Mutating a minibinder against a Kiloniella nitrate reductase

The target is nitrate reductase from Kiloniella, possibly a single domain of it: MDSLKTVRDLKLPDCWIAAGLIRNSFWDHLHHLTIPPLKSDIDVIYFDPRDTRQRTEQIYEEKLRSVAPKIEAIFGNWSVKNQARMHQVNRDRPYLDCRDALQHWPETVTALAARLTPEGNIDLLHPFGLDDLYQKRIRPCPYFKEHKLFEFKVRQDKKRWQDRWSDLEILI

The starting binder is: DEDEEEIEEEIEELEKELAKLEKIEEKAEKVLEYFAKNPPKSSKERRAFAKALIRFVLVLRQPIAILRVELEELREELKQ

The predicted pose of the binder on its target:
């Protein structure tokens, strides 16, 4: 049982595993870390403007917890968020899809998502490419740099990613 | 006694499965370590490596970690 298959089986529209799970896995590997992964939320995003209720998200979180309890116990809590409602939380304009939502996230390296296709292939969503990830750069996405730069700086102070991943360089 | 024997058989079955996955993990890890030290330069190669790393981490290592926990639980049960 793995996270990609478990999430695909939900059959949610425009559904991906995003953010920290992917970013942290890359940074661990690029820093040759063999210590246990940083335990953090397993972010599942989808886009369904026809049902934006938070209770629907909670139902899918409960389903993931039921079918994959050991994934949550070992790797981190499931988080299911419909991007069709998240503009209200983030104080953005309504998003068009998950790709558009990712373009409003704090860092280019966080704006990453993956899913398993029906054929068993890995599909990637990376609006800003992979350069910053491979070069170990923490850079604000353009939207965040222009409109939310203070929030970006506060977030970096709280996250302290360089404590675990010492080669990372913050570039504004 | 019969319960204990069933637990021992399950442990042996899981140990065989884990050993198979660990051999695959070792081979995949060596390939991925090579590319971490020799970073891909083209966009196509970066996407291919990213897909390989995601598959390694989420499709291979997650089941291995789960099997190790299951084995520990069964071994503790056998001691009781």
């Amino acid at each position: 049982m793995d996270s990609l298959k478990t999430v695909r089986d939900l059959k949610l529209p425009d559904c991906w595993i995003a953010a920290g799970l992917i970013r942290n896995s890359f940074w661990d590997h690029l820093h040759h870390l063999t210590i246990p992964p940083l335990k953090s939320d397993i972010d599942v995003i989808y886009f369904d403007p026809r049902d934006t209720r938070q209770r629907t998200e909670q139902i899918y979180e409960e389903k993931l917890r039921s079918v994959a309890p050991k994934i949550e116990a070992i790797f981190g809590n499931w988080s299911v968020k419909n991007q069709a409602r998240m503009h209200q939380v983030n104080r953005d304009r309504p998003y068009l899809d998950c790709r558009d939502a990712l373009q409003h996230w704090p860092e280019t390296v966080t704006a990453l998502a993956a899913r398993l296709t029906p054929e068993g292939n890995i599909d990637l969503l990376h609006p800003f490419g992979l350069d910053d990830l491979y070069q170990k750069r923490i850079r604000p996405c353009p939207y965040f740099k222009e409109h939310k730069l203070f929030e970006f700086k506060v977030r970096q102070d709280k996250k302290r990613w360089q404590d675990r991943w010492s080669d990372l360089e913050i570039l504004i | 006694d019969e319960d204990e024997e069933e637990i021992e058989e399950e442990i042996e079955e899981l140990e065989k499965e884990l050993a198979k996955l660990e051999k695959i993990e070792e081979k995949a890890e060596k390939v991925l370590e090579y590319f971490a030290k020799n970073p891909p330069k083209s966009s196509k190669e970066r996407r291919a490596f990213a897909k390989a790393l995601i598959r390694f981490v989420l499709v291979l290592r997650q089941p291995i970690a789960i099997l190790r926990v299951e084995l520990e639980e069964l071994r503790e049960e056998l001691k009781q």

All structures and outcomes here are computed, so the effects are plausible predictions that no measurement has confirmed.

1. In predicted binding, is I54→M + R55→Y an improvement or a regression over the starting design, our first reference? A regression. Methionine keeps target I22 and I122 but trades A114 for L124. Tyrosine still lies against target I122 but loses arginine's hydrogen bond to the G120 backbone. This candidate alone cannot separate the two effects.

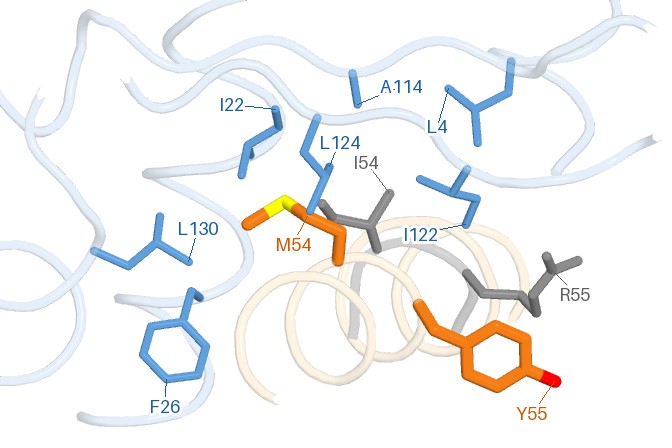
I54→M + R55→Y near target I22, A114, I122 and L124, with old side chains gray, new ones orange and target residues blue. These views use one predicted model apiece and draw its polar contacts as dashes; the text follows the consensus of the predictions, so the two can differ.

2. Does L53→H weaken predicted binding? No, it strengthens it. Leucine rests against target F26 and H29. Histidine keeps both, reaches target Y134, and hydrogen-bonds to H29 and Y134. A polar ring probably suits this spot because its aromatic neighbors offer hydrogen-bonding groups as well as flat surfaces. H53 is carried into the new reference.

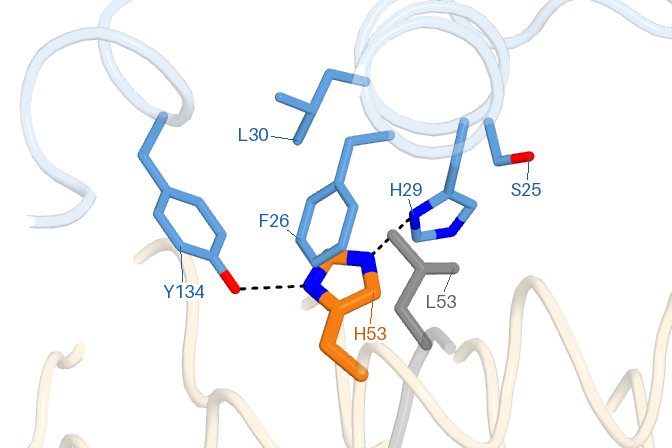
L53→H beside target F26, H29 and Y134.

3. Is modelled binding diminished with L58→I + Q62→K? Yes, greatly. In the reference, binder L58 touches target L4 and L21, while Q62 hydrogen-bonds to target S3 and leans on F75. The candidate cannot be placed reliably on the target, so its contacts cannot be read. Replacing a neutral amide with a charge may be costly here, but that is conjecture. The reference stands.

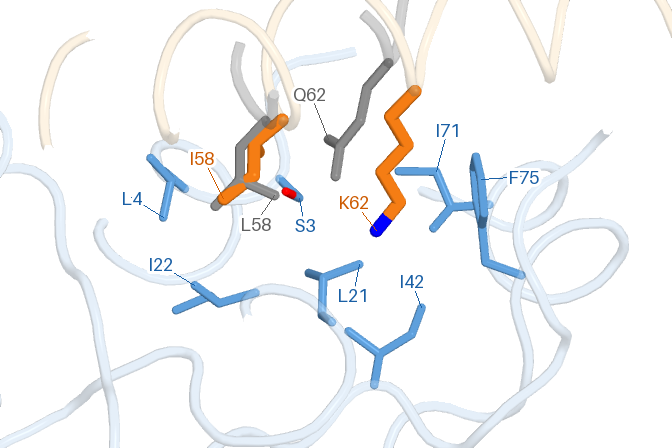
L58→I + Q62→K near target S3, L4, L21 and F75.

4. Is R55→V + V57→S expected to be a step forward or back for binding? A long step back. Valine at 55 loses the hydrogen bond to target G120 and only grazes I122. Serine at 57 gives up valine's packing against target S25 and F26 for a backbone hydrogen bond to S25. Binder K51 also leaves target I122 and L124. Reduced nonpolar coverage is a likely cause, and neither mutation is kept.

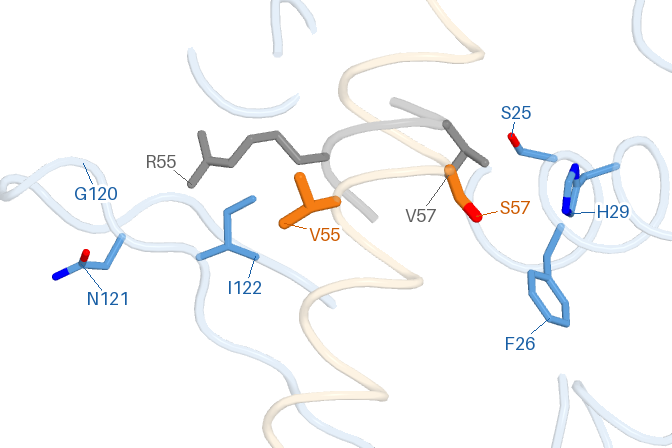
R55→V + V57→S near target S25, F26, G120 and I122.

5. Does I54→V + L58→I loosen the computed binding? No, it tightens it. The smaller valine retains isoleucine's contacts with target F26, I122 and L124. At 58, isoleucine keeps target L4 and L21 and adds I22. Together these branched side chains appear to fit the hydrophobic surface better, and both enter the reference. Since I58 is acceptable here, suspicion for candidate 3 shifts toward K62.

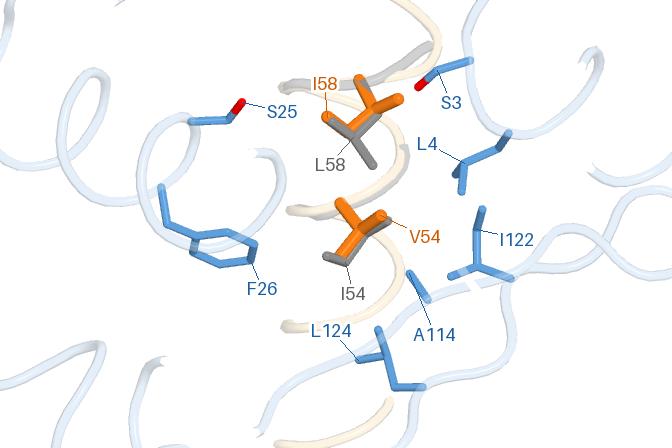
I54→V + L58→I near target L4, F26, I122 and L124.

6. Is predicted binding reduced by L32→M + A50→F? No, it is enhanced. Alanine at 50 hardly reaches the target, whereas phenylalanine fills a pocket of target I22, F26, L112, L124, L130 and L133, with a backbone hydrogen bond to Y134. Position 32 goes from brushing target H29 to a backbone hydrogen bond with it. Burying the ring plausibly outweighs the loss of binder H53's hydrogen bonds, though the two mutations are not separated. Both are carried forward.

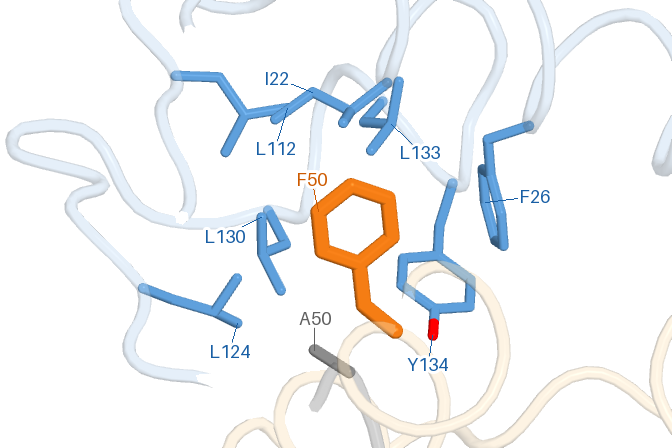
A50→F among target I22, F26, L112, L124, L130, L133 and Y134.

7. For modelled binding, is F50→A + H53→L a gain or a loss? A loss. Alanine touches only target L124, vacating most of the pocket. Leucine keeps target F26 but exchanges S25 and H29 for L130. The binder shifts, and its M32, A36 and P40 lose their contacts with target H29 or Y134. The rings at 50 and 53 together seem to help seat the helix, and both stay.

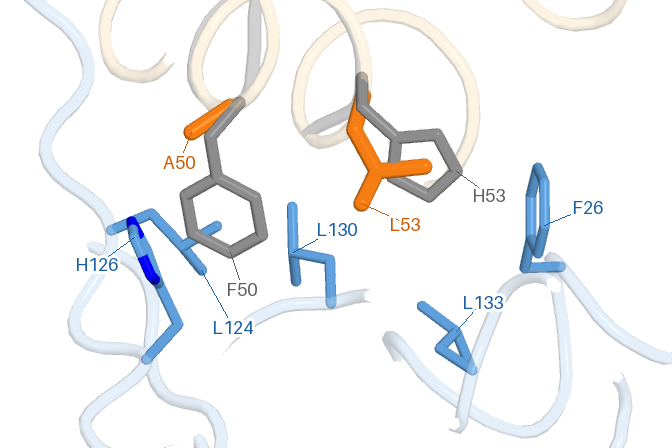
F50→A + H53→L near target F26, L124 and L130, with the old binder laid onto the new pose.

8. Does R46→D + F49→N weaken the expected binding? Yes, severely. Binder R46 forms a salt bridge with target D131 and both touches and hydrogen-bonds to Y134, while F49 nestles against target F26, H29 and Y134. Neither replacement keeps a stable contact, and the binder moves. Aspartate cannot pair with the acidic D131, and asparagine lacks a broad nonpolar face, so either could contribute. The reference is unchanged.

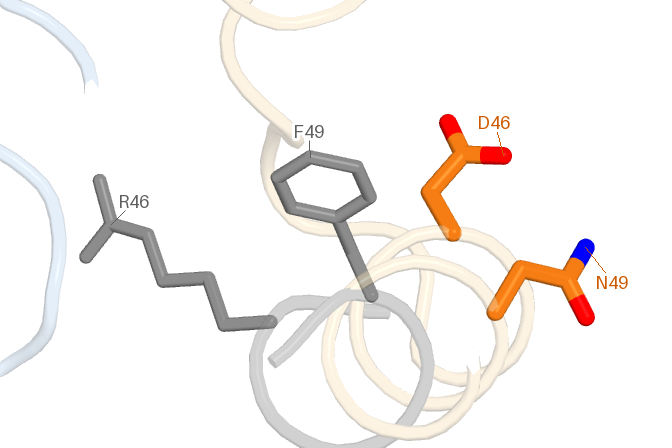
R46→D + F49→N, with the old binder laid onto the new pose and no target residue near enough to draw.

9. Is binding predicted to diminish with F49→Y + Q62→V? Yes, it is. Tyrosine preserves the contacts with target F26, H29 and Y134 and adds a hydrogen bond to H29. Valine keeps target F75 but loses D2 and the hydrogen bonds to S3. Binder R46 and F50 also lose their backbone hydrogen bonds to target Y134. Alongside candidate 3, this suggests that glutamine matters at 62, although it never changes alone. Both mutations are dropped.

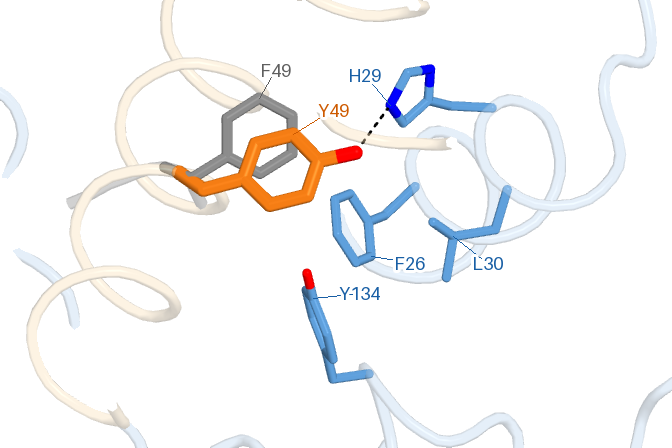
F49→Y beside target F26, H29 and Y134.

10. In computed binding, is F35→Y + F50→H an improvement or a regression? Neither; it performs on par. Binder F35 only skims target H29, and tyrosine makes no lasting contact. Histidine at 50 touches target L130 and Y134 but leaves the rest of the pocket, while binder E33 gains a hydrogen bond to target H32. The contacts do not readily explain the tie, which cautions that filling the pocket may not be essential. The reference is retained.

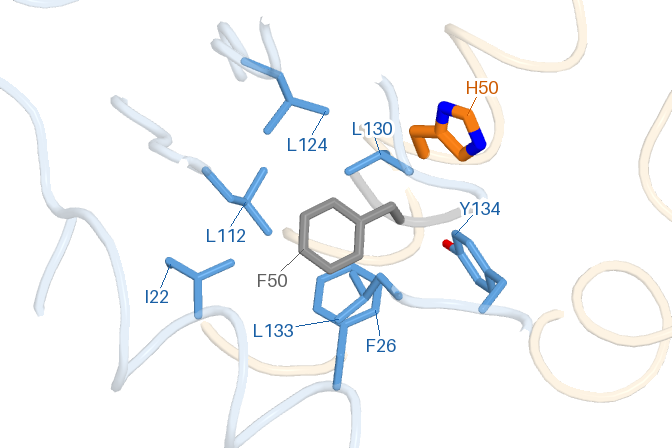
F50→H among target I22, F26, L124, L130 and Y134.

11. Does R55→Y weaken binding in the prediction? No, binding looks unaffected. The hydrogen bond to the target G120 backbone disappears, while contact with I122 remains. That bond therefore seems dispensable as long as a large side chain covers I122. This points toward M54 as the trouble in candidate 1, though the background differs. R55 stays.

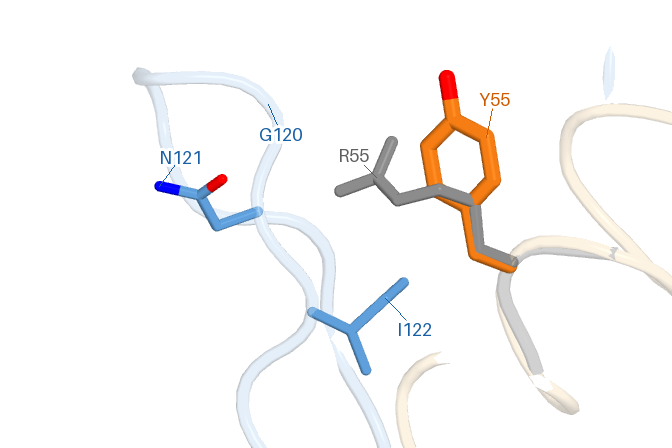
R55→Y beside target G120, N121 and I122.

12. Is modelled binding lessened by A36→M + V54→W? Yes, sharply. Methionine extends from target H29 to F26 and L30, and tryptophan adds target L4, L21 and A114 to valine's I22 and I122. Yet binder M32 and F49 lose contacts with target H29, and P40 leaves Y134. The extra bulk probably keeps the helices from settling, so touching more residues need not mean fitting better. Neither mutation is adopted.

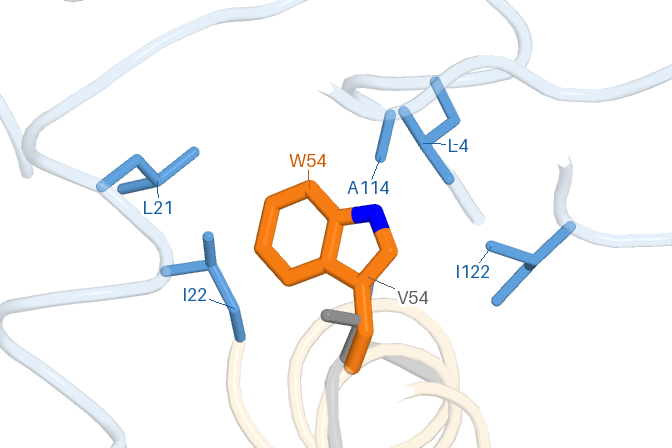
V54→W among target L4, L21, I22, A114 and I122.

13. Does R55→Y + I58→E count as progress or a setback for predicted binding? A large setback. Glutamate gains hydrogen bonds to target S3 and the L4 backbone, but loses L21 and brings its negative charge close to target D2. Tyrosine now has no persistent contact. Because R55→Y alone is neutral on this same reference, glutamate is the likely cause, through repulsion and lost hydrophobic packing. The reference holds.

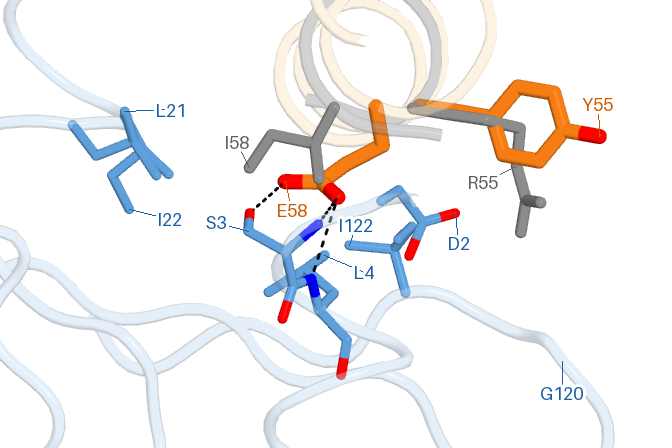
R55→Y + I58→E near target D2, S3, L4, L21 and I122.

14. Does E9→K weaken computed binding? No, it stays about the same. Neither side chain at this position on the binder's first helix has a regular contact with the target, which presumably explains why reversing the charge matters so little. E9 remains.

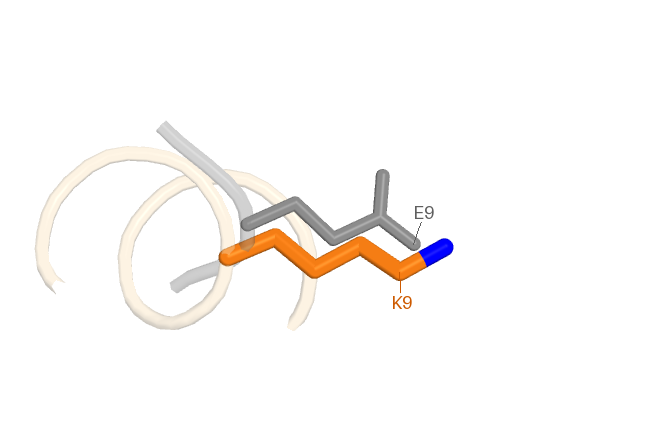
E9→K, with no target residue near enough to draw.

15. Is expected binding diminished with M32→E + F50→N? Yes, heavily. Glutamate touches target H29 and hydrogen-bonds to it. Asparagine contacts target L130 and hydrogen-bonds to Y134 but abandons the rest of the pocket, and binder R46 loses its backbone hydrogen bond to Y134. Histidine at 50 leaves the same pocket residues without a net penalty, so vacancy alone is an incomplete explanation. Lacking a ring at 50, gaining a charge at 32, or both may be responsible. Neither is kept.

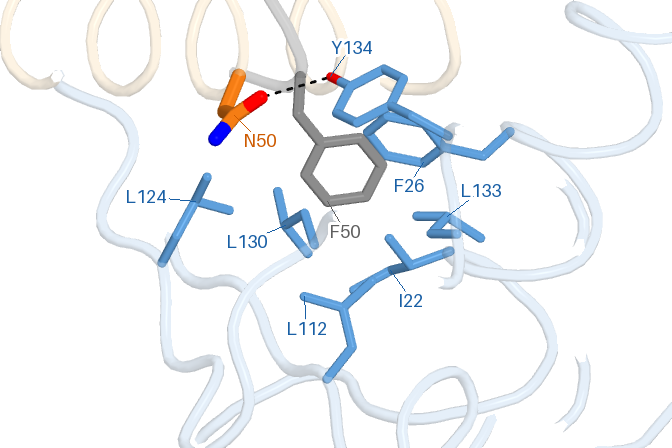
F50→N among target I22, F26, L124, L130 and Y134.

The best design is candidate 6, which carries L32→M + A50→F + L53→H + I54→V + L58→I and is predicted to bind far better than the start: DEDEEEIEEEIEELEKELAKLEKIEEKAEKVMEYFAKNPPKSSKERRAFFKAHVRFVIVLRQPIAILRVELEELREELKQ

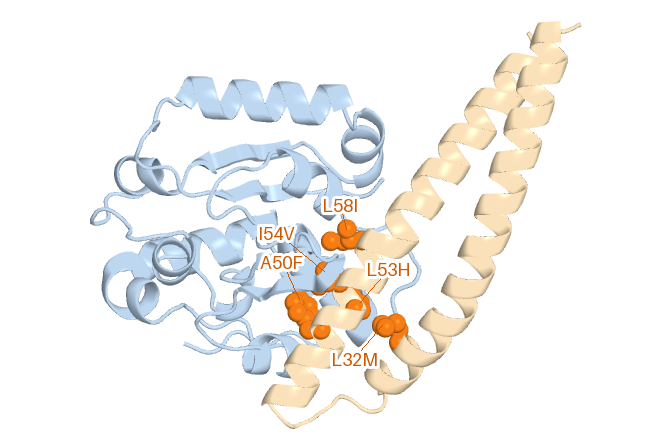
The final complex, with the target pale blue, the binder pale orange and side chains that differ from the start shown as orange spheres.

The predictions favor a binder whose second helix carries most of the interface. They favor arginine at 46 for target D131 and Y134, and rings at 49 and 53 around target F26 and H29. Phenylalanine at 50 fills the neighboring hydrophobic pocket, although a candidate with histidine there does about as well. Compact, branched hydrophobic residues suit 54, 57 and 58, facing target L4, L21, I22, S25 and I122. Position 55 accepts arginine or tyrosine over target I122, and glutamine at 62 supplies hydrogen bonds to target S3. Binder M32 and A36 meet target H29, while the contacts of residues 65 to 73 with target K70, I74 and F75 go untested.

The predictions disfavor a negative charge at 58, near target D2. On the weaker evidence of paired mutations, they also disfavor added bulk at 54, small polar residues at 49, 50 and 57, aspartate at 46, and replacing Q62. A new hydrogen bond is no assurance of better predicted binding, especially when it comes at the cost of nonpolar contact.